The target is a metalloregulator ArsR/SmtB family transcription factor.

Target sequence: MGTHEEMDLITGETPRGGEVDQGALHPRLGRRFARRVEPQEARRQAELLAKYFRGLTDVTRLRILDLLIREGELNVSELVERLDQPQGRVSSHLACLRDCGYVSARREGKFVYYRVADQRVPLLLALAKDMLADHAEAIIACTRM

Starting antibody Fv, with heavy (HC) and light (LC) chains each numbered sequentially: VH: EVKLVESEGGLVQPGSSMKFSCTASGFKLSEYWMAWVRQVPGKGLEWVANISASGRRKDYLDSLKSRFIISRDNAKNILYLQMSSLKSEDTATYYCARADQEIQRFYWGQGTTLTVSS VL: DIVMTQSQKFMSTSVGDRVSVTCKASQNIHIIVAWYQQKPGQSPKALIYSASRRFSGVPDRFTGSGSGTDFTLTINNVQSEDLAYFCQQRNLYKYTFGGGTKLEIK

Computed backbone of the complex, before any changes:
């Protein structure tokens, strides 16, 4: 779990005061003001989001993304050289990043080249780093992660 | 301070070749994507090419890729644009730029003017 | 390739006015849009990234909005030095700019 949460300072949850949870009006069912999102579906969405973020909770994977942002594309051998990590470990991280949609791969001859899959990924990382800068001391001191 | 200074422009005849250089200071060139952008007098900006931090990847405006070559010398902190088979429509001010990838930002040079005329 | 269209090439305005410069992308680019200002004889200057975020040092009279395909740069309290504005997108390491909007300030 890579999610940072300052202990209950805020209740590590989004503010919910004033929220209006409105069910969708569904004419065929005749129900009004039903919950717009069923509790089961909301939990599943949160579980998916948590898993999506766990794809980024590894130092090597973050270093891979930084290299790909700087270079555009790199194959596995180039990443291994830059990271100074065993090929099997780098390949495993790339598979995880690809499965989560952070990188994509293309084959060229006997080599597979990786790149950032979505132009919003660099922005996500930049935003996280900007927010991190405001909380670095607390994060370093945190023992719950 | 990020600073980019393009080499002197010039007047050349159609069919000629020319090479611009851009000297960078205030940052390590090897850490950043770099780009060339041009602007025809009185017109808008047109992205020409970019190049990855190590030079491994280069991208071009499709109509220019057969005639223009972007390159870099990271040891000297210099970016280049080699232009061949020049045409009158290549007349423009050419800007060197640092193209930050995480936050979409160009840091621009002062520009250098190429005129292609008989 | 993604086309960025600024349909208004020129806009007449006066000092102190509020103007909106629009930019339309040929396909969904989410919020990956930047805005630049350019004065005559000068290099472009970055104003906005990610559709709505100002760079450090940019006055709050400049605001950006939009997502998907439709984007707006709003300039409050237009000043005599406000001149030309360009939108920019990036996708798959390629960039395109809008054609630009030039303010004619009376």
């Amino acid at each position: 779990m890579g999610t940072h949460e300052e202990m209950d300072l805020i209740t590590g949850e989004t503010p919910r005061g004033g929220e209006v949870d409105q069910g969708a009006l569904h004419p065929r069912l005749g129900r009004r003001f039903a919950r717009r999102v069923e509790p089961q579906e909301a939990r599943r969405q949160a579980e998916l989001l948590a898993k999506y973020f766990r794809g980024l909770t590894d130092v090597t994977r973050l270093r891979i993304l930084d290299l790909l942002i700087r270079e555009g594309e790199l194959n596995v051998s180039e990443l291994v050289e830059r990271l100074d990590q065993p090929q099997g470990r780098v390949s495993s991280h790339l598979a995880c990043l690809r499965d989560c949609g952070y990188v994509s791969a293309r084959r060229e001859g006997k080599f597979v080249y990786y790149r950032v899959a979505d132009q919003r990924v660099p922005l996500l990382l930049a935003l996280a780093k900007d927010m991190l800068a405001d909380h670095a001391e607390a994060i370093i001191a945190c023992t719950r992660m | 301070e990020v600073k980019l200074v393009e080499s002197e422009g010039g007047l050349v005849q159609p069919g000629s070749s020319m090479k611009f250089s851009c000297t960078a200071s205030g940052f390590k060139l090897s850490e950043y994507w770099m780009a060339w952008v041009r602007q025809v007098p009185g017109k808008g900006l047109e992205w020409v090419a970019n190049i990855s931090a190590s030079g491994r990847r280069k991208d071009y405006l499709d109509s220019l890729k057969s005639r223009f070559i972007i390159s870099r010398d990271n040891a000297k902190n210099i970016l280049y644009l080699q232009m061949s088979s020049l045409k009158s429509e290549d007349t423009a001010t050419y800007y060197c730029a640092r193209a930050d990838q995480e936050i979409q930002r160009f840091y621009w040079g002062q520009g250098t003017t190429l005129t292609v005329s008989s | 390739d993604i086309v960025m269209t600024q349909s208004q090439k020129f806009m007449s305005t006066s000092v102190g006015d509020r103007v909106s410069v629009t930019c339309k992308a040929s396909q969904n680019i989410h919020i990956i849009v930047a805005w630049y200002q350019q004065k005559p004889g000068q290099s472009p200057k970055a104003l906005i990234y990610s559709a709505s975020r100002r760079f450090s040092g940019v006055p709050d009279r400049f605001t950006g909005s939009g997502s998907g395909t439709d984007f707006t740069l709003t300039i409050n309290n237009v000043q005599s030095e406000d001149l030309a504005y360009f939108c920019q997108q990036r996708n798959l390491y390629k960039y395109t700019f809008g054609g630009g909007t030039k303010l004619e300030i009376k």

All structures and outcomes here are computed predictions, with no experimental measurement behind them.

## HC 33, 53 and 56

Q: What happens when HC W33T, A53W and R56V are combined?

A: The mutant ranks far lower than the parent sequence and cannot be placed reliably on the target. In the parent, HC Trp33 and Ala53 hydrogen-bond to the target backbone around Arg70, while HC Arg56 forms a salt bridge with target Glu78. Disturbing all three probably removes too much support.

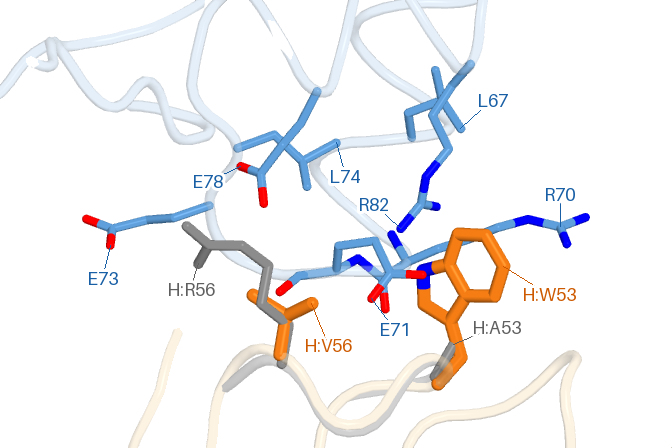
HC R56V and A53W overlaid on the parent pose near target Arg70 and Glu78, with old side chains gray, new ones orange and target residues blue. In every panel, a dashed line is a polar contact in that particular model; the text counts only contacts that most of the models share.

## HC 52, LC 30 and 93

Q: How does HC S52Q fare with LC H30D and Y93Q?

A: The set is predicted to be strongly deleterious, and its pose is uncertain. The original residues touch target Glu71, Arg120 and Gly72, respectively, so any of the three replacements could be responsible.

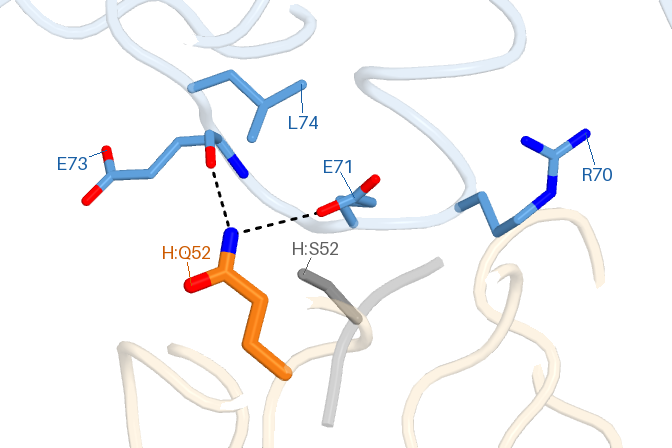
HC S52Q beside target Arg70, Glu71 and Glu73.

## LC 92

Q: Does LC L92I make a difference?

A: It is predicted to be neutral and is not kept. Leucine only grazes target Arg115 and Gln119. Isoleucine rests more fully against Gln119, apparently to little effect.

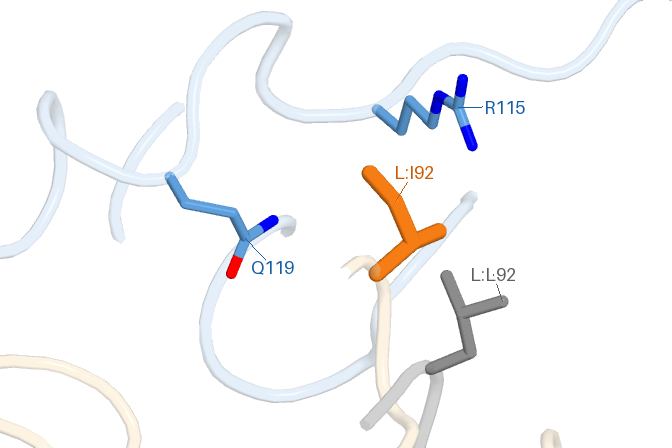
LC L92I with target Arg115 and Gln119.

## Asparagine at LC 93

Q: What does LC Y93N do?

A: It is predicted to destabilize the complex. Tyrosine lies against target Gly72 and hydrogen-bonds to its backbone. The shorter asparagine loses both contacts and merely brushes target Gln119, suggesting that polarity cannot substitute for the ring's reach.

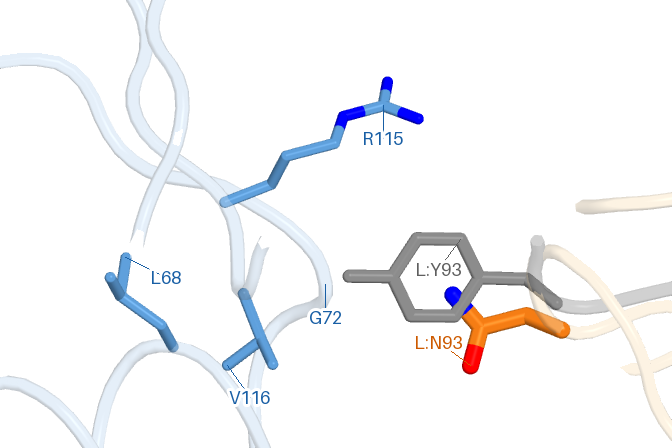
LC Y93N near target Gly72 and Arg115.

## Phenylalanine at LC 93

Q: And LC Y93F?

A: This mutant ranks about level, leaving the parent sequence unchanged. Phenylalanine gives up the hydrogen bond but still covers target Gly72 and also meets Arg115. The aromatic ring seems to matter more than the hydroxyl.

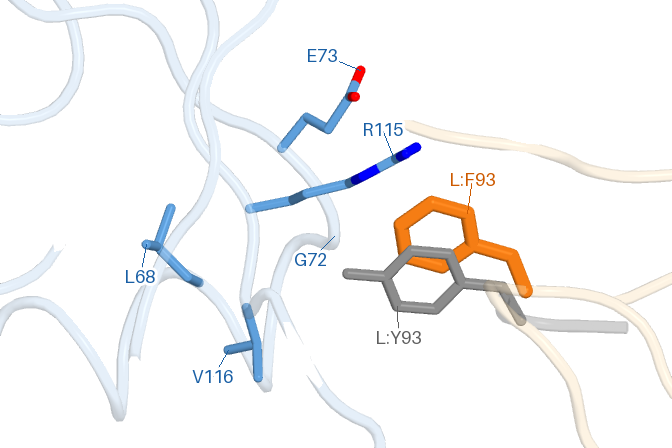
LC Y93F beside target Gly72, Glu73 and Arg115.

## Threonine at HC 53

Q: What is the effect of HC A53T?

A: The predicted effect is neutral, so alanine stays. Threonine keeps the packing and backbone hydrogen bond with target Arg70 and adds a bond from its hydroxyl. Losses nearby may offset this: HC Ser54's backbone bond to target Glu71 and HC Arg56's packing against target Glu78.

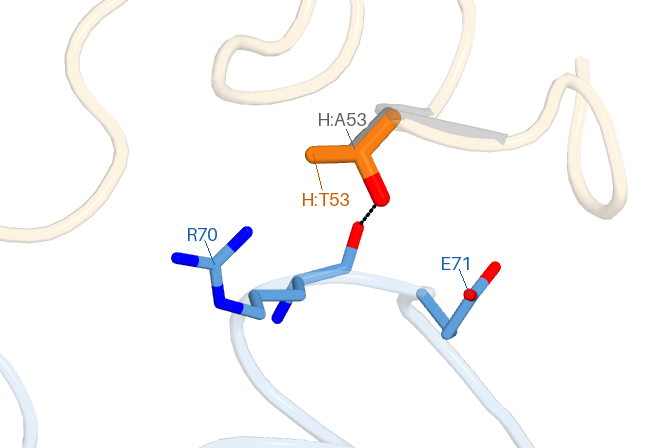
HC A53T near target Arg70 and Glu71, with the parent overlaid on the new pose.

## HC 33 and LC 32

Q: What comes of pairing HC W33N with LC I32S?

A: The pair is predicted to destabilize the complex greatly, and no dependable pose emerges. Small polar side chains probably cannot reproduce the tryptophan's hold on target Ile69, Arg70 and Gly72, or the isoleucine's packing against target Arg120. The two effects cannot be separated.

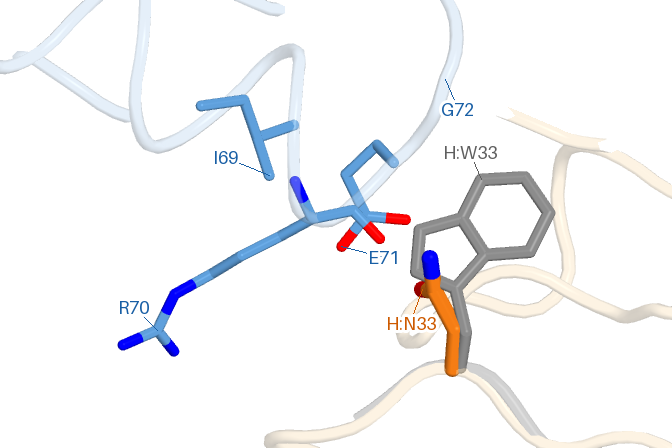
HC W33N overlaid on the parent pose beside target Ile69 through Gly72.

## LC 32

Q: How does LC I32F compare with the parent sequence?

A: It ranks lower. Isoleucine sits against target Arg120, where a bulky ring may not fit, although the mutant's placement is too uncertain to confirm crowding.

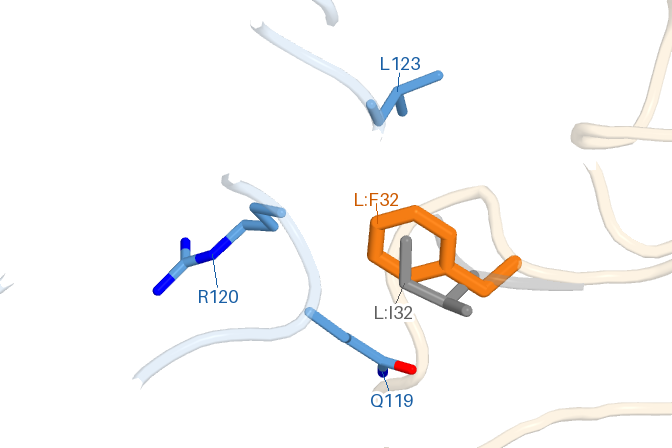
LC I32F with target Gln119, Arg120 and Leu123.

## Valine at HC 53

Q: What about HC A53V?

A: It is predicted to be beneficial and enters the parent sequence. Like alanine, valine touches target Arg70 and shares a backbone hydrogen bond with it. The pose shifts, and the same neighboring contacts disappear as with threonine. A small, branched nonpolar group may fit more snugly, but the contacts do not explain the gain.

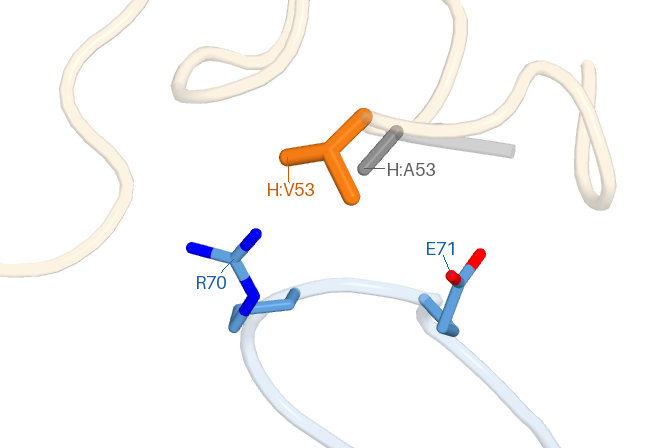
HC A53V beside target Arg70 and Glu71.

## HC 53, LC 30 and 53

Q: Where does HC V53M with LC H30N and R53N rank?

A: It ranks far lower. In a shifted pose, methionine loses the backbone hydrogen bond to target Arg70, and LC Asn30 touches target Arg120 without histidine's hydrogen bond. LC Asn53 loses only a glancing contact with target Leu127. The missing bonds are plausible causes, though neither is tested alone.

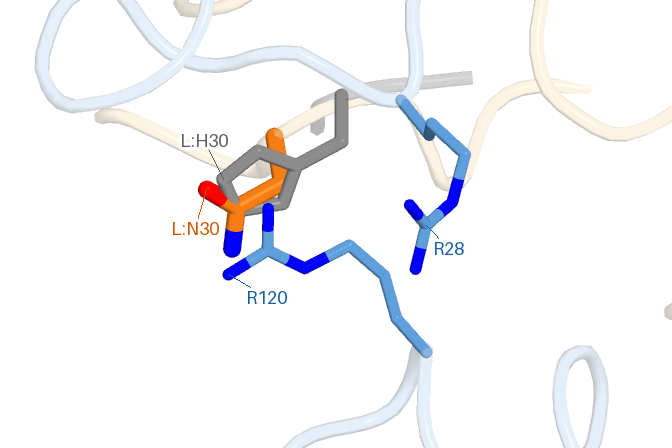
LC H30N with target Arg28 and Arg120.

## LC 50, 92 and 93

Q: What follows from LC S50R, L92F and Y93T?

A: Together they are predicted to be deleterious. Arginine gains a salt bridge to target Asp130, and phenylalanine spreads over target Arg115 and Ala117 through Gln119. However, threonine loses target Gly72, the pose moves, and HC Arg57, LC Ile32 and LC Arg90 lose interactions with target Glu73, Arg120 and Gln119, respectively. The losses appear to outweigh the gains.

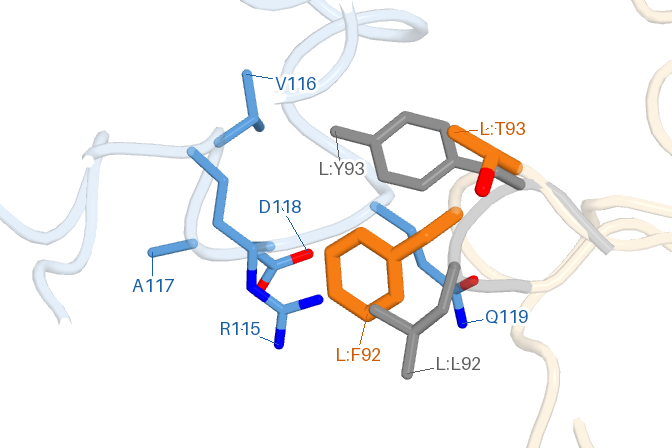
LC L92F and Y93T near target Arg115 through Gln119, with the parent overlaid on the new pose.

## HC 31 and LC 32

Q: What if HC E31A accompanies LC I32F?

A: Strong destabilization is predicted, with no trustworthy pose. LC I32F already ranks lower alone. HC Glu31 hardly touches target Arg70, but removing its charge may also cost some attraction.

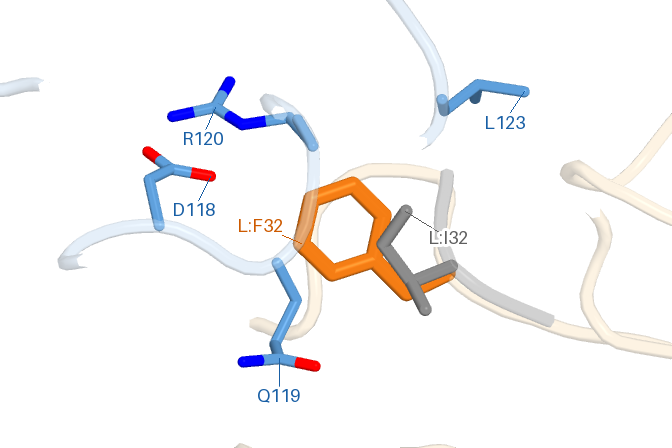
LC I32F overlaid on the parent pose near target Gln119, Arg120 and Leu123.

## LC 55 and 93

Q: How do LC F55L and Y93F behave together?

A: They are predicted to stabilize the complex, and both carry forward. LC Phe93 trades tyrosine's hydrogen bond for broader packing across target Gly72, Glu73 and Arg115. As the pose adjusts, HC Trp33 and Ser52 gain interactions with target Glu71, and HC Ile103 meets target Leu123. LC position 55 makes no lasting target contact before or after. Since Y93F alone is neutral in the starting design, F55L may contribute indirectly.

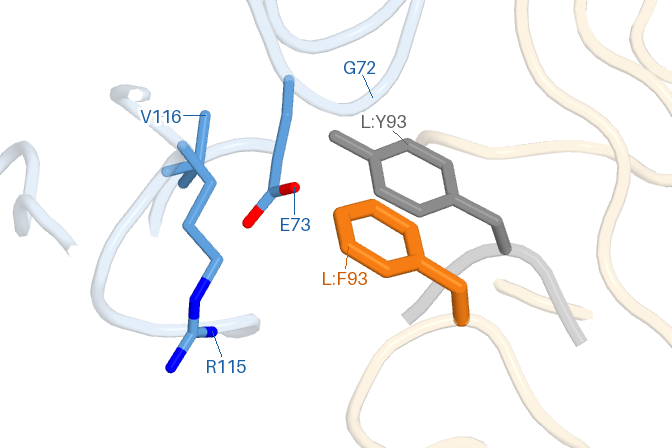
LC Y93F among target Gly72, Glu73, Arg115 and Val116.

## HC 102, LC 32 and 90

Q: What results from HC E102Y with LC I32T and R90L?

A: The mutant ranks higher and becomes the parent sequence. HC Glu102 touches target Ala126 and forms a salt bridge with Lys129. Tyrosine instead hydrogen-bonds to target Asp66 and Lys129 while nestling against Ile69, Pro122, Leu125 and Ala126. This nonpolar patch with charged edges seems well suited to a hydroxyl-tipped ring.

In the shifted pose, LC Thr32 retains contact with target Gln119, LC Leu90 replaces hydrogen bonds to that residue with packing, and HC Ile103 leaves target Leu123. No single replacement can be given the credit.

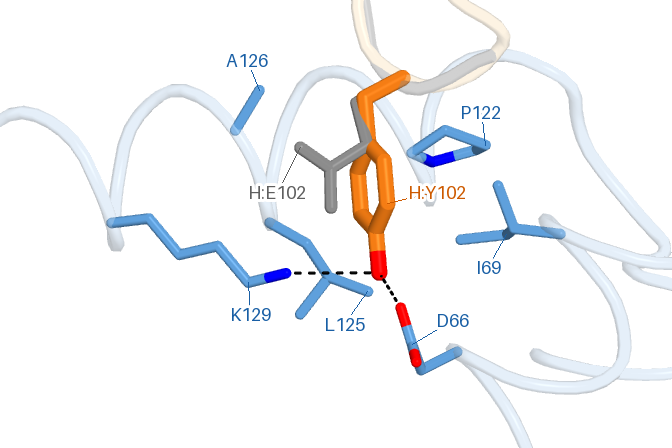
HC E102Y among target Asp66, Ile69, Pro122, Leu125, Ala126 and Lys129, with the parent overlaid on the new pose.

## LC 31 and 53

Q: Do LC I31Y and R53N change the ranking?

A: They are predicted to be neutral and are not adopted. The pose shifts, and tyrosine leans on target Arg120 and Leu123, where isoleucine only skims Leu123. Asparagine forfeits the salt bridge that LC Arg53 now makes with target Asp130, so the effects may cancel.

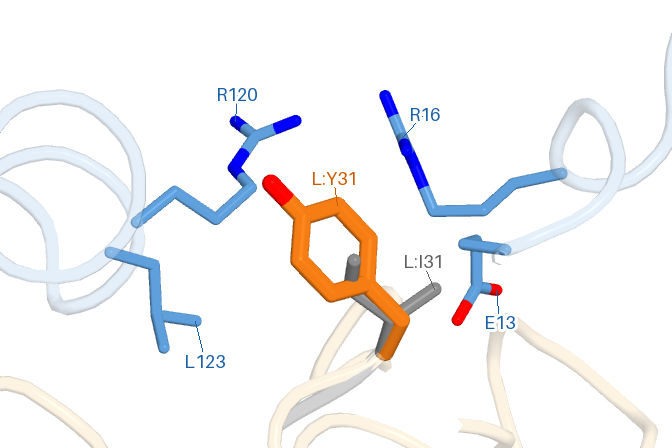
LC I31Y near target Arg120 and Leu123, with the parent overlaid on the new pose.

## HC 53 and 104

Q: How does a mutant with HC V53E and Q104L fare?

A: It is predicted to be highly deleterious. Glutamate forms a salt bridge with target Arg70 but loses the backbone hydrogen bond. Leucine abandons glutamine's hydrogen bonds to target Gln119 and its contact with Leu123. HC Ser52 also loses its bond to target Glu71. The new charge pair apparently cannot compensate.

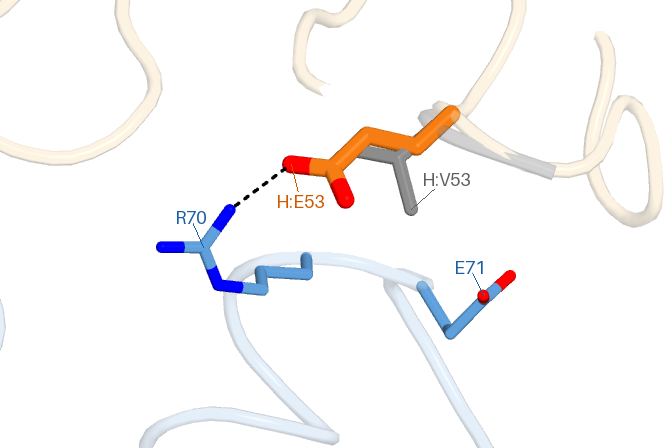
HC V53E beside target Arg70 and Glu71.

## What the predictions favor

The best design carries HC A53V and E102Y with LC I32T, F55L, R90L and Y93F, and ranks far higher than the start.

Final sequence: VH: EVKLVESEGGLVQPGSSMKFSCTASGFKLSEYWMAWVRQVPGKGLEWVANISVSGRRKDYLDSLKSRFIISRDNAKNILYLQMSSLKSEDTATYYCARADQYIQRFYWGQGTTLTVSS VL: DIVMTQSQKFMSTSVGDRVSVTCKASQNIHITVAWYQQKPGQSPKALIYSASRRLSGVPDRFTGSGSGTDFTLTINNVQSEDLAYFCQQLNLFKYTFGGGTKLEIK

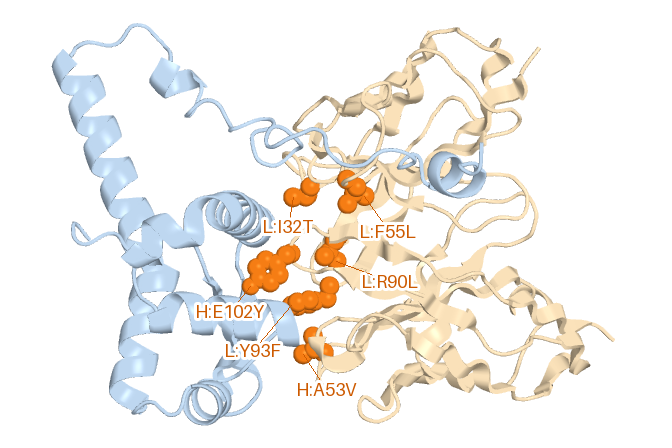
The final complex, with the target pale blue, the binder pale orange and side chains that differ from the start as orange spheres.

Around target Ile69 through Glu78, the predictions favor tryptophan at HC 33, a compact valine that keeps its backbone hydrogen bond at HC 53, and an aromatic ring at LC 93. HC Ser52 and Ser54 hydrogen-bond to target Glu71, while HC Arg56 and Arg57 pair with target Glu78 and Glu73.

Along target Gln119 through Asp130, the favored design combines tyrosine at HC 102, hydrogen bonds from HC Gln104 and LC His30, packing from LC Thr32 and Leu90, and a positive charge at LC 53.

The predictions argue against phenylalanine at LC 32 and short polar residues at LC 93. Combined replacements also suggest, less certainly, avoiding a small residue at HC 33, a long one at HC 53, or the loss of the hydrogen bonds to target Gln119 from HC 104 and to target Arg120 from LC 30.